# Substitutions in a nanobody against a YceI-like protein

The target is the lipid/polyisoprenoid-binding YceI-like domain-containing protein from a Marinimicrobia bacterium.

Target sequence, possibly one domain of the protein: MMNKNILAFIIPFIIYGQTYDINNDSKITYYGYHYTKDWEGNSDKIRGVINYNAINNTVNNCSLRVNLTTFDSGNTNRDSNMLTYLEAFTYPDVVFVSSKISIKGENAFIDGKLTLHGITKEINTEAKLSLDNGFIASGTFSILLSDFGIERPSLLFKKIEDEIRIKFKIIGK

Starting nanobody, numbered sequentially along the chain: QVQLVESGGGLVQVGGSLRLSCVVSGSIGDIYLMGWYRQAPGKRREMVADIFPFGFIDYAGSVKGRFTISRDNAKKTSYLQMNNVKPEDTGVYYCRLISERYYWGQGTQVTVSS

Modelled complex:
């Protein structure tokens, strides 16, 4: 005579992704131009998240924030003027939220919304991508200050250039 | 046309709890960030908590473990649960939201007393 055995049900787990925090070695650099001089400022105080799908080997999305007071150009007056023109008391940060990320080889094509000076605009950029030991993305894009309603400072009767080039290196671990 | 309306502020004893609410009224697009700032007398307005769209929640170090931010998308509402409040939590708490543009509420006073 045989007693009935209880069959155990195995509930499958779905493993769909890995979340990366933004590493302190990350950096965002802006480049400004006036016919009398060029300058740059950078911040390594990037907050946010990157979601990677290991099943599909894709970056699903990312969101990033940088407080404007963390940008340092090496010139205290310039940094203070930047905060004044950006109205940083009212709009204290720059925020990026991805809408689409496509990966081909070692390149990512990133579409998203950039909010700066209280205005949100679509941006499109390309990044060099490494997933070997965590996440590393680097690239460049440009913005126009006028698209964000930012008054362009003048010096010696000439405004700074409207185009600001942005260089980024985002490290997730 | 879009307004952020805070409620739930008031007087709370040290070690007590308070829940703030922020309701979005009007027609608004996609929400890229909802959060709370605060400003104590004589100090700069500082970030308290932010909810990002992809599950990232950022807290100021001074409130981490004591405060919890949440959102209800159907009600277009953000909540800040303040537990174990301290005197340094006293200030005006502002709701903020990022969509097609940046929005601020008018603020609600929180006063922590012993």
């Amino acid at each position: 005579m045989m007693n009935k055995n209880i069959l155990a049900f195995i509930i499958p787990f779905i493993i769909y992704g890995q979340t990366y925090d933004i590493n302190n070695d990350s950096k965002i650099t802006y480049y400004g131009y006036h016919y009398t001089k060029d300058w740059e400022g950078n911040s390594d105080k990037i907050r946010g998240v990157i979601n990677y799908n290991a099943i599909n080997n894709t970056v699903n999305n990312c969101s990033l924030r940088v407080n404007l007071t963390t940008f340092d150009s090496g010139n205290t007056n310039r940094d203070s003027n930047m905060l004044t023109y950006l109205e940083a008391f009212t709009y204290p940060d720059v925020v990026f939220v991805s809408s689409k990320i496509s990966i081909k080889g070692e390149n990512a094509f990133i579409d998203g919304k950039l909010t700066l000076h209280g205005i949100t605009k679509e941006i499109n950029t390309e990044a060099k991508l490494s997933l070997d030991n965590g996440f590393i993305a680097s690239g460049t894009f440009s913005i126009l200050l006028s698209d964000f309603g930012i008054e362009r400072p003048s010096l010696l009767f000439k405004k700074i250039e409207d185009e600001i080039r942005i260089k980024f290196k985002i490290i997730g671990k | 046309q879009v307004q952020l309306v805070e409620s739930g502020g008031g007087l709370v004893q040290v070690g007590g709890s308070l829940r703030l609410s922020c309701v979005v009224s009007g027609s608004i697009g996609d929400i890229y960030l909802m959060g709370w700032y605060r400003q104590a007398p004589g100090k700069r307005r500082e970030m308290v908590a932010d909810i990002f769209p992809f599950g990232f929640i950022d807290y100021a170090g001074s409130v981490k473990g004591r405060f919890t931010i949440s959102r209800d998308n159907a009600k277009k509402t953000s909540y800040l649960q303040m537990n174990n409040v301290k005197p340094e939590d006293t200030g005006v708490y502002y709701c903020r939201l990022i969509s097609e543009r940046y929005y601020w509420g008018q603020g609600t006073q929180v006063t922590v007393s012993s």

Every structure here is computed, and every statement about binding comes from a prediction of the interface, with nothing measured.

1. What happens if we change the binder's Glu100 to Asp? This CDR3 residue hydrogen-bonds through its backbone to the target's Thr120. The variant is expected to bind about as well as the starting design, which we keep. Asp makes the same backbone bonds, and shortening the side chain by one carbon probably matters little when the main chain does the work.

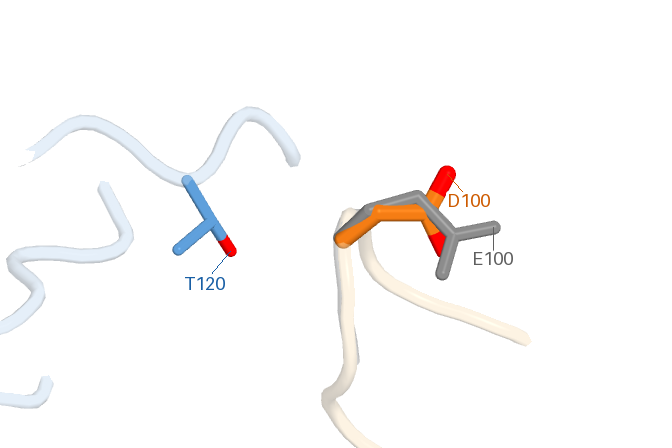
Glu100 to Asp beside the target's Thr120, with the old side chain in gray, the new one in orange and target residues in blue. The close-ups each come from a single predicted structure, whose polar contacts are dashed; the description keeps to bonds found in a majority of the models.

2. How does the binder respond to Phe52 to Tyr? The ring, in CDR2, rests against Ser63 and Arg65 on a target strand. The substitution is computed to be unfavorable. Tyr keeps the contact with Ser63 but loses Arg65, and the binder's nearby Phe54 gives up its backbone hydrogen bond to the target's Asn51. The added hydroxyl may be hard to accommodate, nudging the ring and its loop out of position.

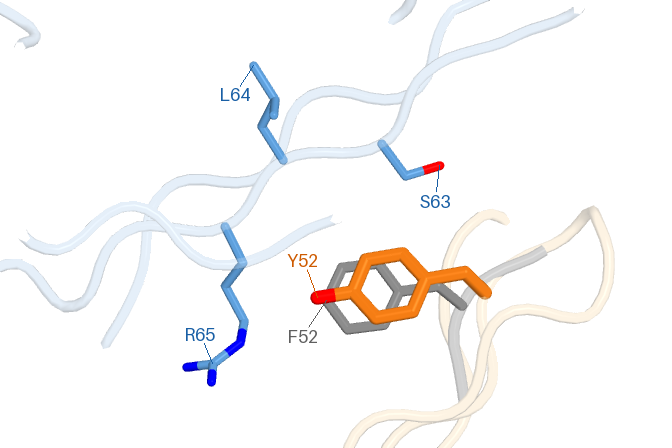
Phe52 to Tyr, with the target's Ser63, Leu64 and Arg65.

3. What follows from Asp50 to Trp in CDR2? The binder's Asp50 forms a salt bridge with the target's Arg65, but also lies near the like charge of the target's Asp93. This variant is expected to be a much weaker binder. The prediction finds no reliable placement for it on the target, so we have no new contacts to read. Trp removes the salt bridge and adds considerable bulk, and either could outweigh any relief from repulsion.

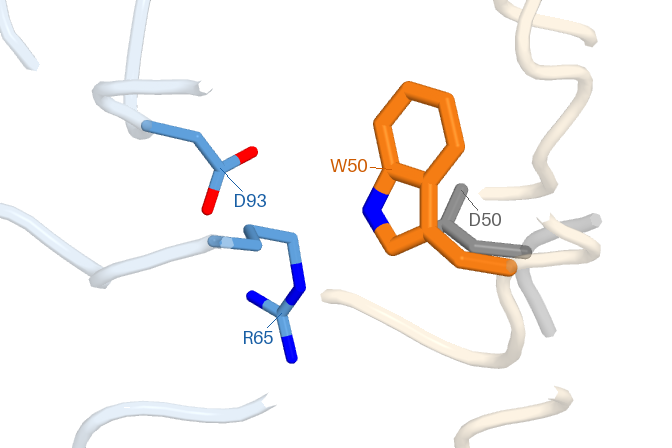
Asp50 to Trp, with the target's Arg65 and Asp93.

4. What would Ile98 to Tyr do? In CDR3, the binder's Ile98 nestles against Val95 and Thr115 of the target. The change is computed to be highly unfavorable, and the variant's position on the target becomes uncertain. A compact, branched hydrocarbon suits the methyl groups of Val and Thr, while a long ring with a polar tip probably does not fit the same space.

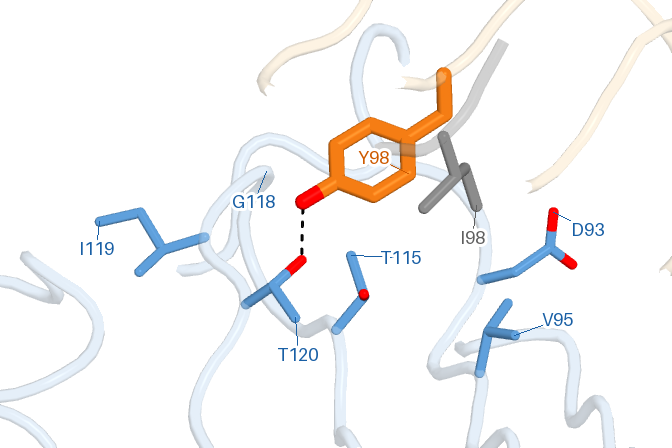
Ile98 to Tyr among target residues including Val95, Thr115 and Thr120.

5. Now consider CDR1: what comes of Leu33 to Asp? The binder's Leu33 only grazes the target's Val95. We get a variant that is expected to be a far weaker binder. Asp still grazes Val95, but the binder's Tyr32 loses the target's Val97 and Lys113, and its Ile98 loses Val95. Leu33 may help hold its neighbors in place, and a carboxylate would be costly to bury among nonpolar groups.

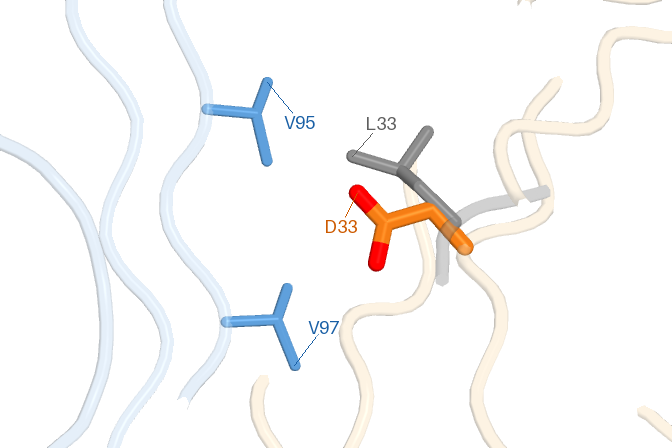
Leu33 to Asp, with the target's Val95 and Val97.

6. And the opposite charge, Leu33 to Arg? We again replace the binder side chain that lies just within reach of the target's Val95. This too is computed to be strongly unfavorable, and no dependable model of the complex emerges. Since charges of both signs fare badly, the likely requirement is a nonpolar side chain, although the length of Arg could add to the trouble.

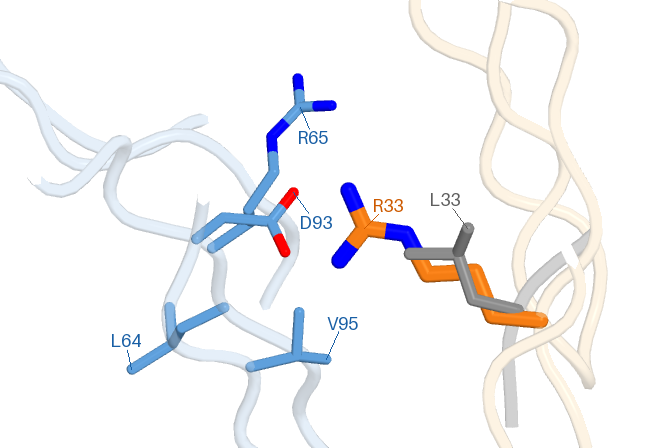
Leu33 to Arg, laid onto the earlier design's pose, with the target's Leu64, Arg65, Asp93 and Val95.

7. Where does Asp58 to Gly lead? This CDR2 residue of the binder forms salt bridges with the target's Arg47 and Arg65. A much weaker binder is expected, and the variant cannot be placed on the target with confidence. Gly offers the arginines no counter-charge and may also loosen the backbone. Together with the result at position 50, this suggests that the target's basic patch needs acidic partners.

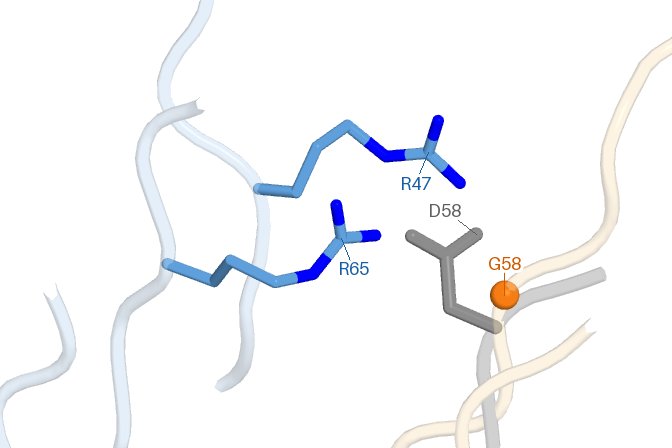
Asp58 to Gly, with the target's Arg47 and Arg65.

8. What is the effect of Tyr102 to Pro? In CDR3, the binder's Tyr102 lies against the target's Tyr91, Pro92, Thr115 and Gly118, hydrogen-bonds to Asp93, and pairs its backbone with that of Gly118. The substitution is computed to be unfavorable. Pro touches only Thr115 and Gly118, the hydrogen bonds disappear, and the binder shifts on the target. New contacts form, including a backbone bond from the binder's Arg45 to the target's Phe89, while the binder's Tyr32 leaves Val97 and Lys113. Pro has no amide hydrogen and restricts the main chain, so the lost pairing with Gly118 is a plausible cause.

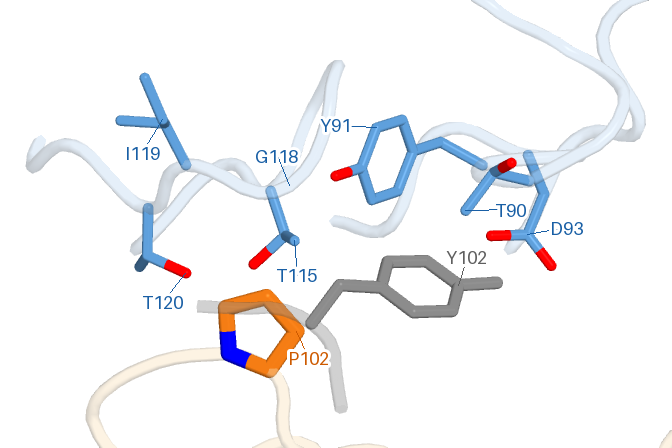
Tyr102 to Pro among target residues including Tyr91, Asp93, Thr115 and Gly118.

9. What do we get from Phe56 to Trp? The binder's Phe56, in CDR2, covers Arg47, Gly48 and Val49 along a target strand. The variant is expected to be a stronger binder and becomes the best design so far. Trp keeps those contacts and also reaches the target's Arg65. The binder's Phe52 gains the target's Val97, although Phe54 loses Cys62 and its bond to Asn51. Gly48, having no side chain, probably leaves room for the wider ring, and an indole is well suited to lying against arginine.

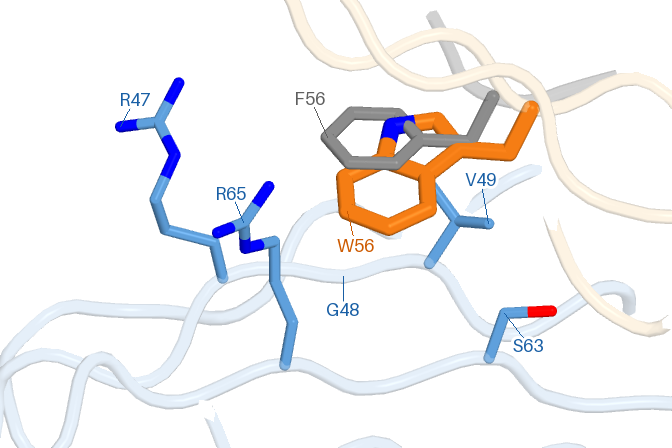
Phe56 to Trp, with the target's Arg47, Gly48, Val49, Ser63 and Arg65.

10. With Trp56 carried forward, how does Glu100 to Asp fare? Here the binder's Glu100 meets the target through a main-chain hydrogen bond with the backbone of Thr120. The substitution is computed to be about neutral, so Glu stays. Asp preserves that bond, which again suggests that the length of this acidic side chain is unimportant.

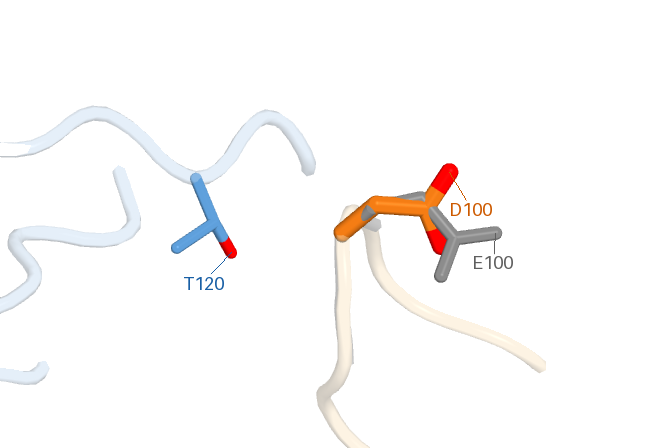
Glu100 to Asp in the design carrying Trp56, beside the target's Thr120.

11. What difference does Tyr32 to Phe make? This CDR1 residue of the binder leans on the target's Val97, Lys113 and Thr120. The variant is expected to bind much like the best design so far, and it is not adopted. Phe retains Val97 and Thr120 but lets go of Lys113, while the binder's Tyr102 gains a hydrogen bond to the backbone of the target's Asp93. The hydroxyl at position 32 appears dispensable.

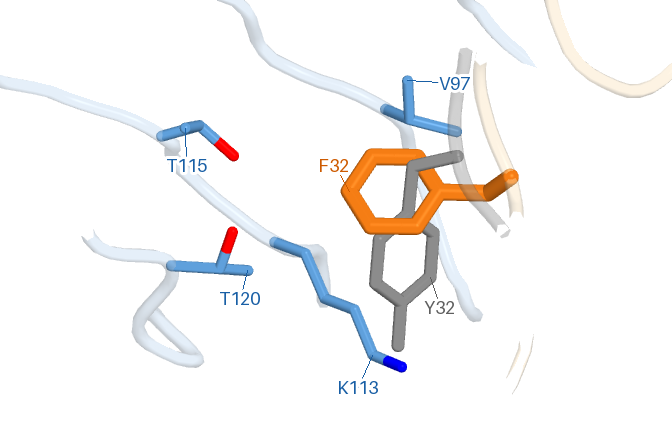
Tyr32 to Phe, with the target's Val97, Lys113, Thr115 and Thr120.

12. How does Tyr102 to Thr play out? Recall that the binder's Tyr102 contacts the target's Tyr91, Pro92, Thr115 and Gly118, with a hydrogen bond to Asp93 and a backbone bond to Gly118. The substitution is computed to be favorable, and it joins Trp56 in the best design so far. Thr keeps Tyr91, Gly118 and the backbone bond, and gives up the rest. The shrinking set of contacts does not itself explain the gain. One possibility is that Thr, which favors an extended backbone, supports the pairing with Gly118 that Pro loses.

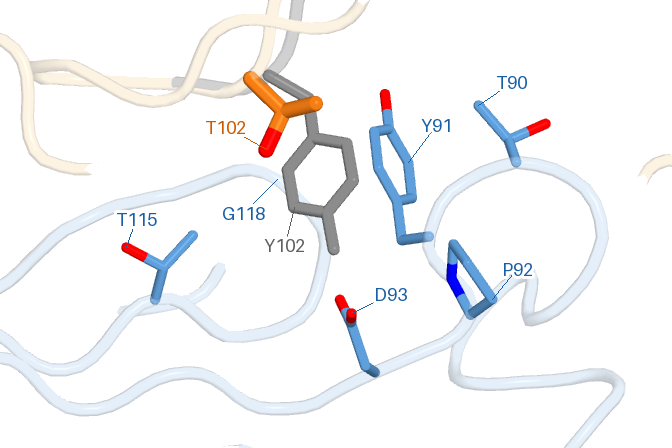
Tyr102 to Thr among target residues including Tyr91, Pro92, Asp93 and Gly118.

13. What about Phe52 to Leu? In the best design so far, the binder's Phe52 spans the target's Ser63, Arg65, Val95 and Val97. This variant is expected to be a weaker binder. Leu only skims Ser63, Arg65 and Val95, and it misses Val97. The binder's Leu33 also loses its close fit with Val95, while Pro53 gains a backbone bond to the target's Ser63 and Phe54 regains Cys62. With Tyr and Leu both faring worse, the site seems to prefer a flat ring without a polar tip.

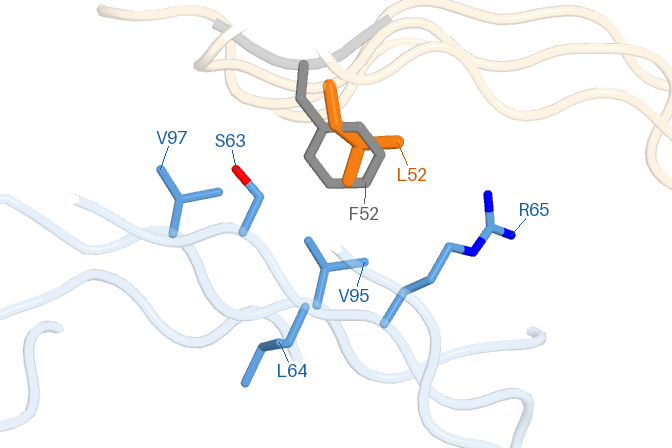
Phe52 to Leu, with the target's Ser63, Leu64, Arg65, Val95 and Val97.

14. What does Arg101 to Ala bring? This CDR3 residue of the binder makes only glancing contact with the target's Gly118, Ile119 and Thr120. The change is computed to be essentially neutral and is left behind. Ala still brushes Gly118 and Thr120, and the long, charged side chain of Arg probably contributes little to the interface.

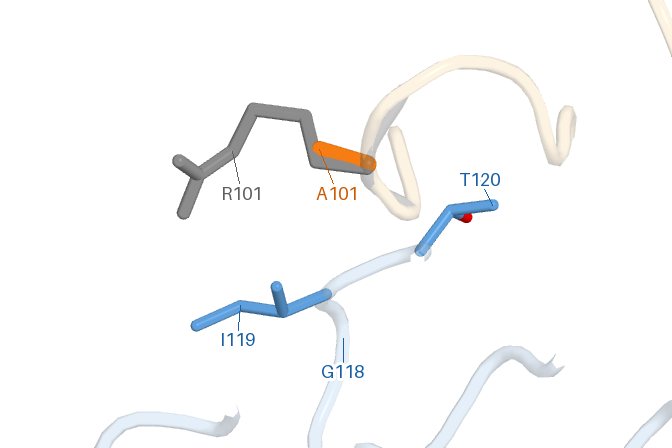
Arg101 to Ala, with the target's Gly118, Ile119 and Thr120.

15. And what of Arg101 to Tyr? We start from the same light contact between the binder's Arg101 and the target's Gly118, Ile119 and Thr120. Binding is expected to stay about the same, so Arg remains. The ring does settle against Ile119, but this contact brings no clear benefit. A position that accepts Arg, Ala and Tyr alike is probably peripheral.

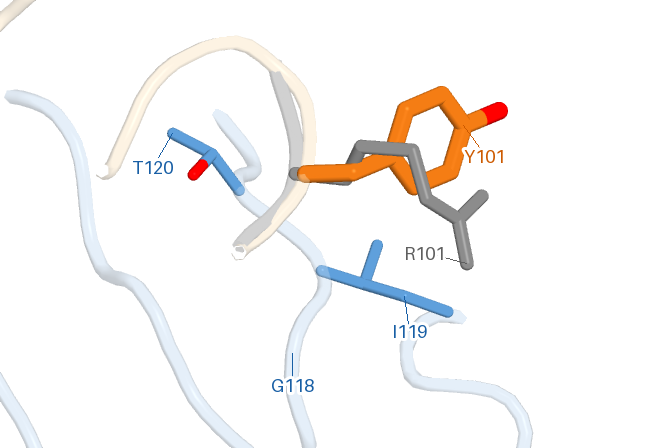
Arg101 to Tyr, with the target's Gly118, Ile119 and Thr120.

16. How does the design take Tyr59 to Asp? The binder's Tyr59, in CDR2, just reaches the target's Arg47. The substitution is computed to make no appreciable difference, and we keep Tyr. Asp has no lasting contact with the target, and the binder's framework residue Tyr37 loses a hydrogen bond to the target's Arg65. Unlike Asp58 next door, this acid seems too far from the arginines to pair with them.

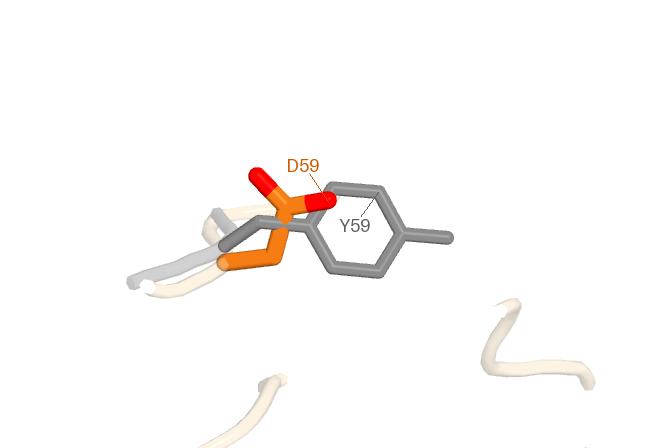
Tyr59 to Asp, with no target residue close enough to be drawn.

17. What results from Tyr32 to Asn? The binder's ring here sits against the target's Val97, Lys113 and Thr120. The variant is expected to be neither a stronger nor a weaker binder, and Tyr is retained. Asn keeps only a faint contact with Lys113. Since both Phe and Asn are tolerated, the ring's contacts appear to add little, and losing them is unlikely to be the main reason that Leu33 to Asp fares so badly.

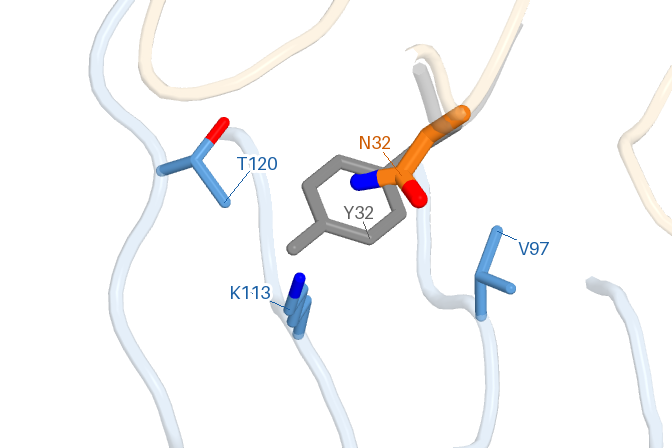
Tyr32 to Asn, with the target's Val97, Lys113 and Thr120.

18. What happens with Leu33 to His? In the best design so far, the binder's Leu33 fits snugly against the target's Val95. The substitution is computed to be unfavorable, and Leu stays. His makes no persistent contact with the target. Asp, Arg and His differ in size and charge but are all polar, which points to a need for a hydrophobic side chain here.

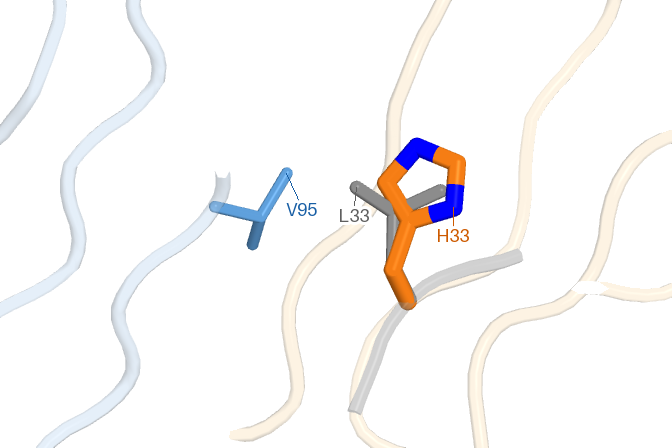
Leu33 to His, with the target's Val95.

The best design overall carries Phe56 to Trp and Tyr102 to Thr. It is expected to be a much stronger binder than the starting nanobody, and its interface is predicted with confidence.

Final sequence: QVQLVESGGGLVQVGGSLRLSCVVSGSIGDIYLMGWYRQAPGKRREMVADIFPFGWIDYAGSVKGRFTISRDNAKKTSYLQMNNVKPEDTGVYYCRLISERTYWGQGTQVTVSS

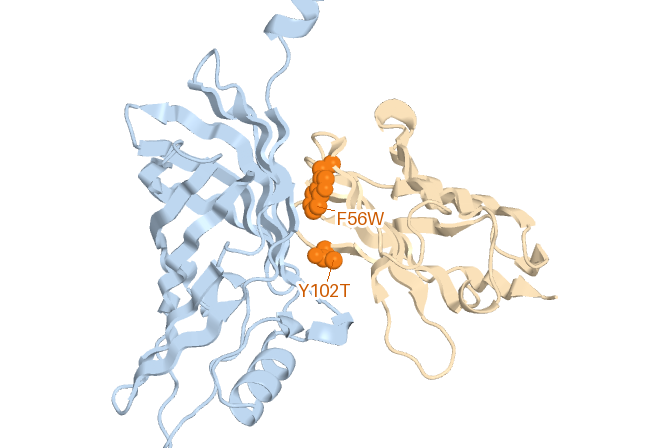
The whole final complex, with the target in pale blue, the binder in pale orange, and the substituted side chains Trp56 and Thr102 as orange spheres.

So what does this target want from a binder? Facing its Arg47 and Arg65, the predictions favor keeping the binder's acidic Asp50 and Asp58, with the broad ring of Trp56 lying across the target's Arg47, Gly48 and Val49 and reaching Arg65. Around the target's Val95 and Val97, they favor nonpolar side chains of the right shape: the binder's Leu33, Phe52 and Ile98. In CDR3, they favor backbone pairing from positions 100 and 102 to the target's Thr120 and Gly118, with Thr preferred over Tyr at 102.

The predictions disfavor polar or charged residues at binder position 33, Trp at 50, Tyr or Leu at 52, Gly at 58, Tyr at 98 and Pro at 102. Binder positions 32, 59 and 101 tolerate the substitutions tried, as does 100 with Asp, but none of these changes offers a predicted gain in binding.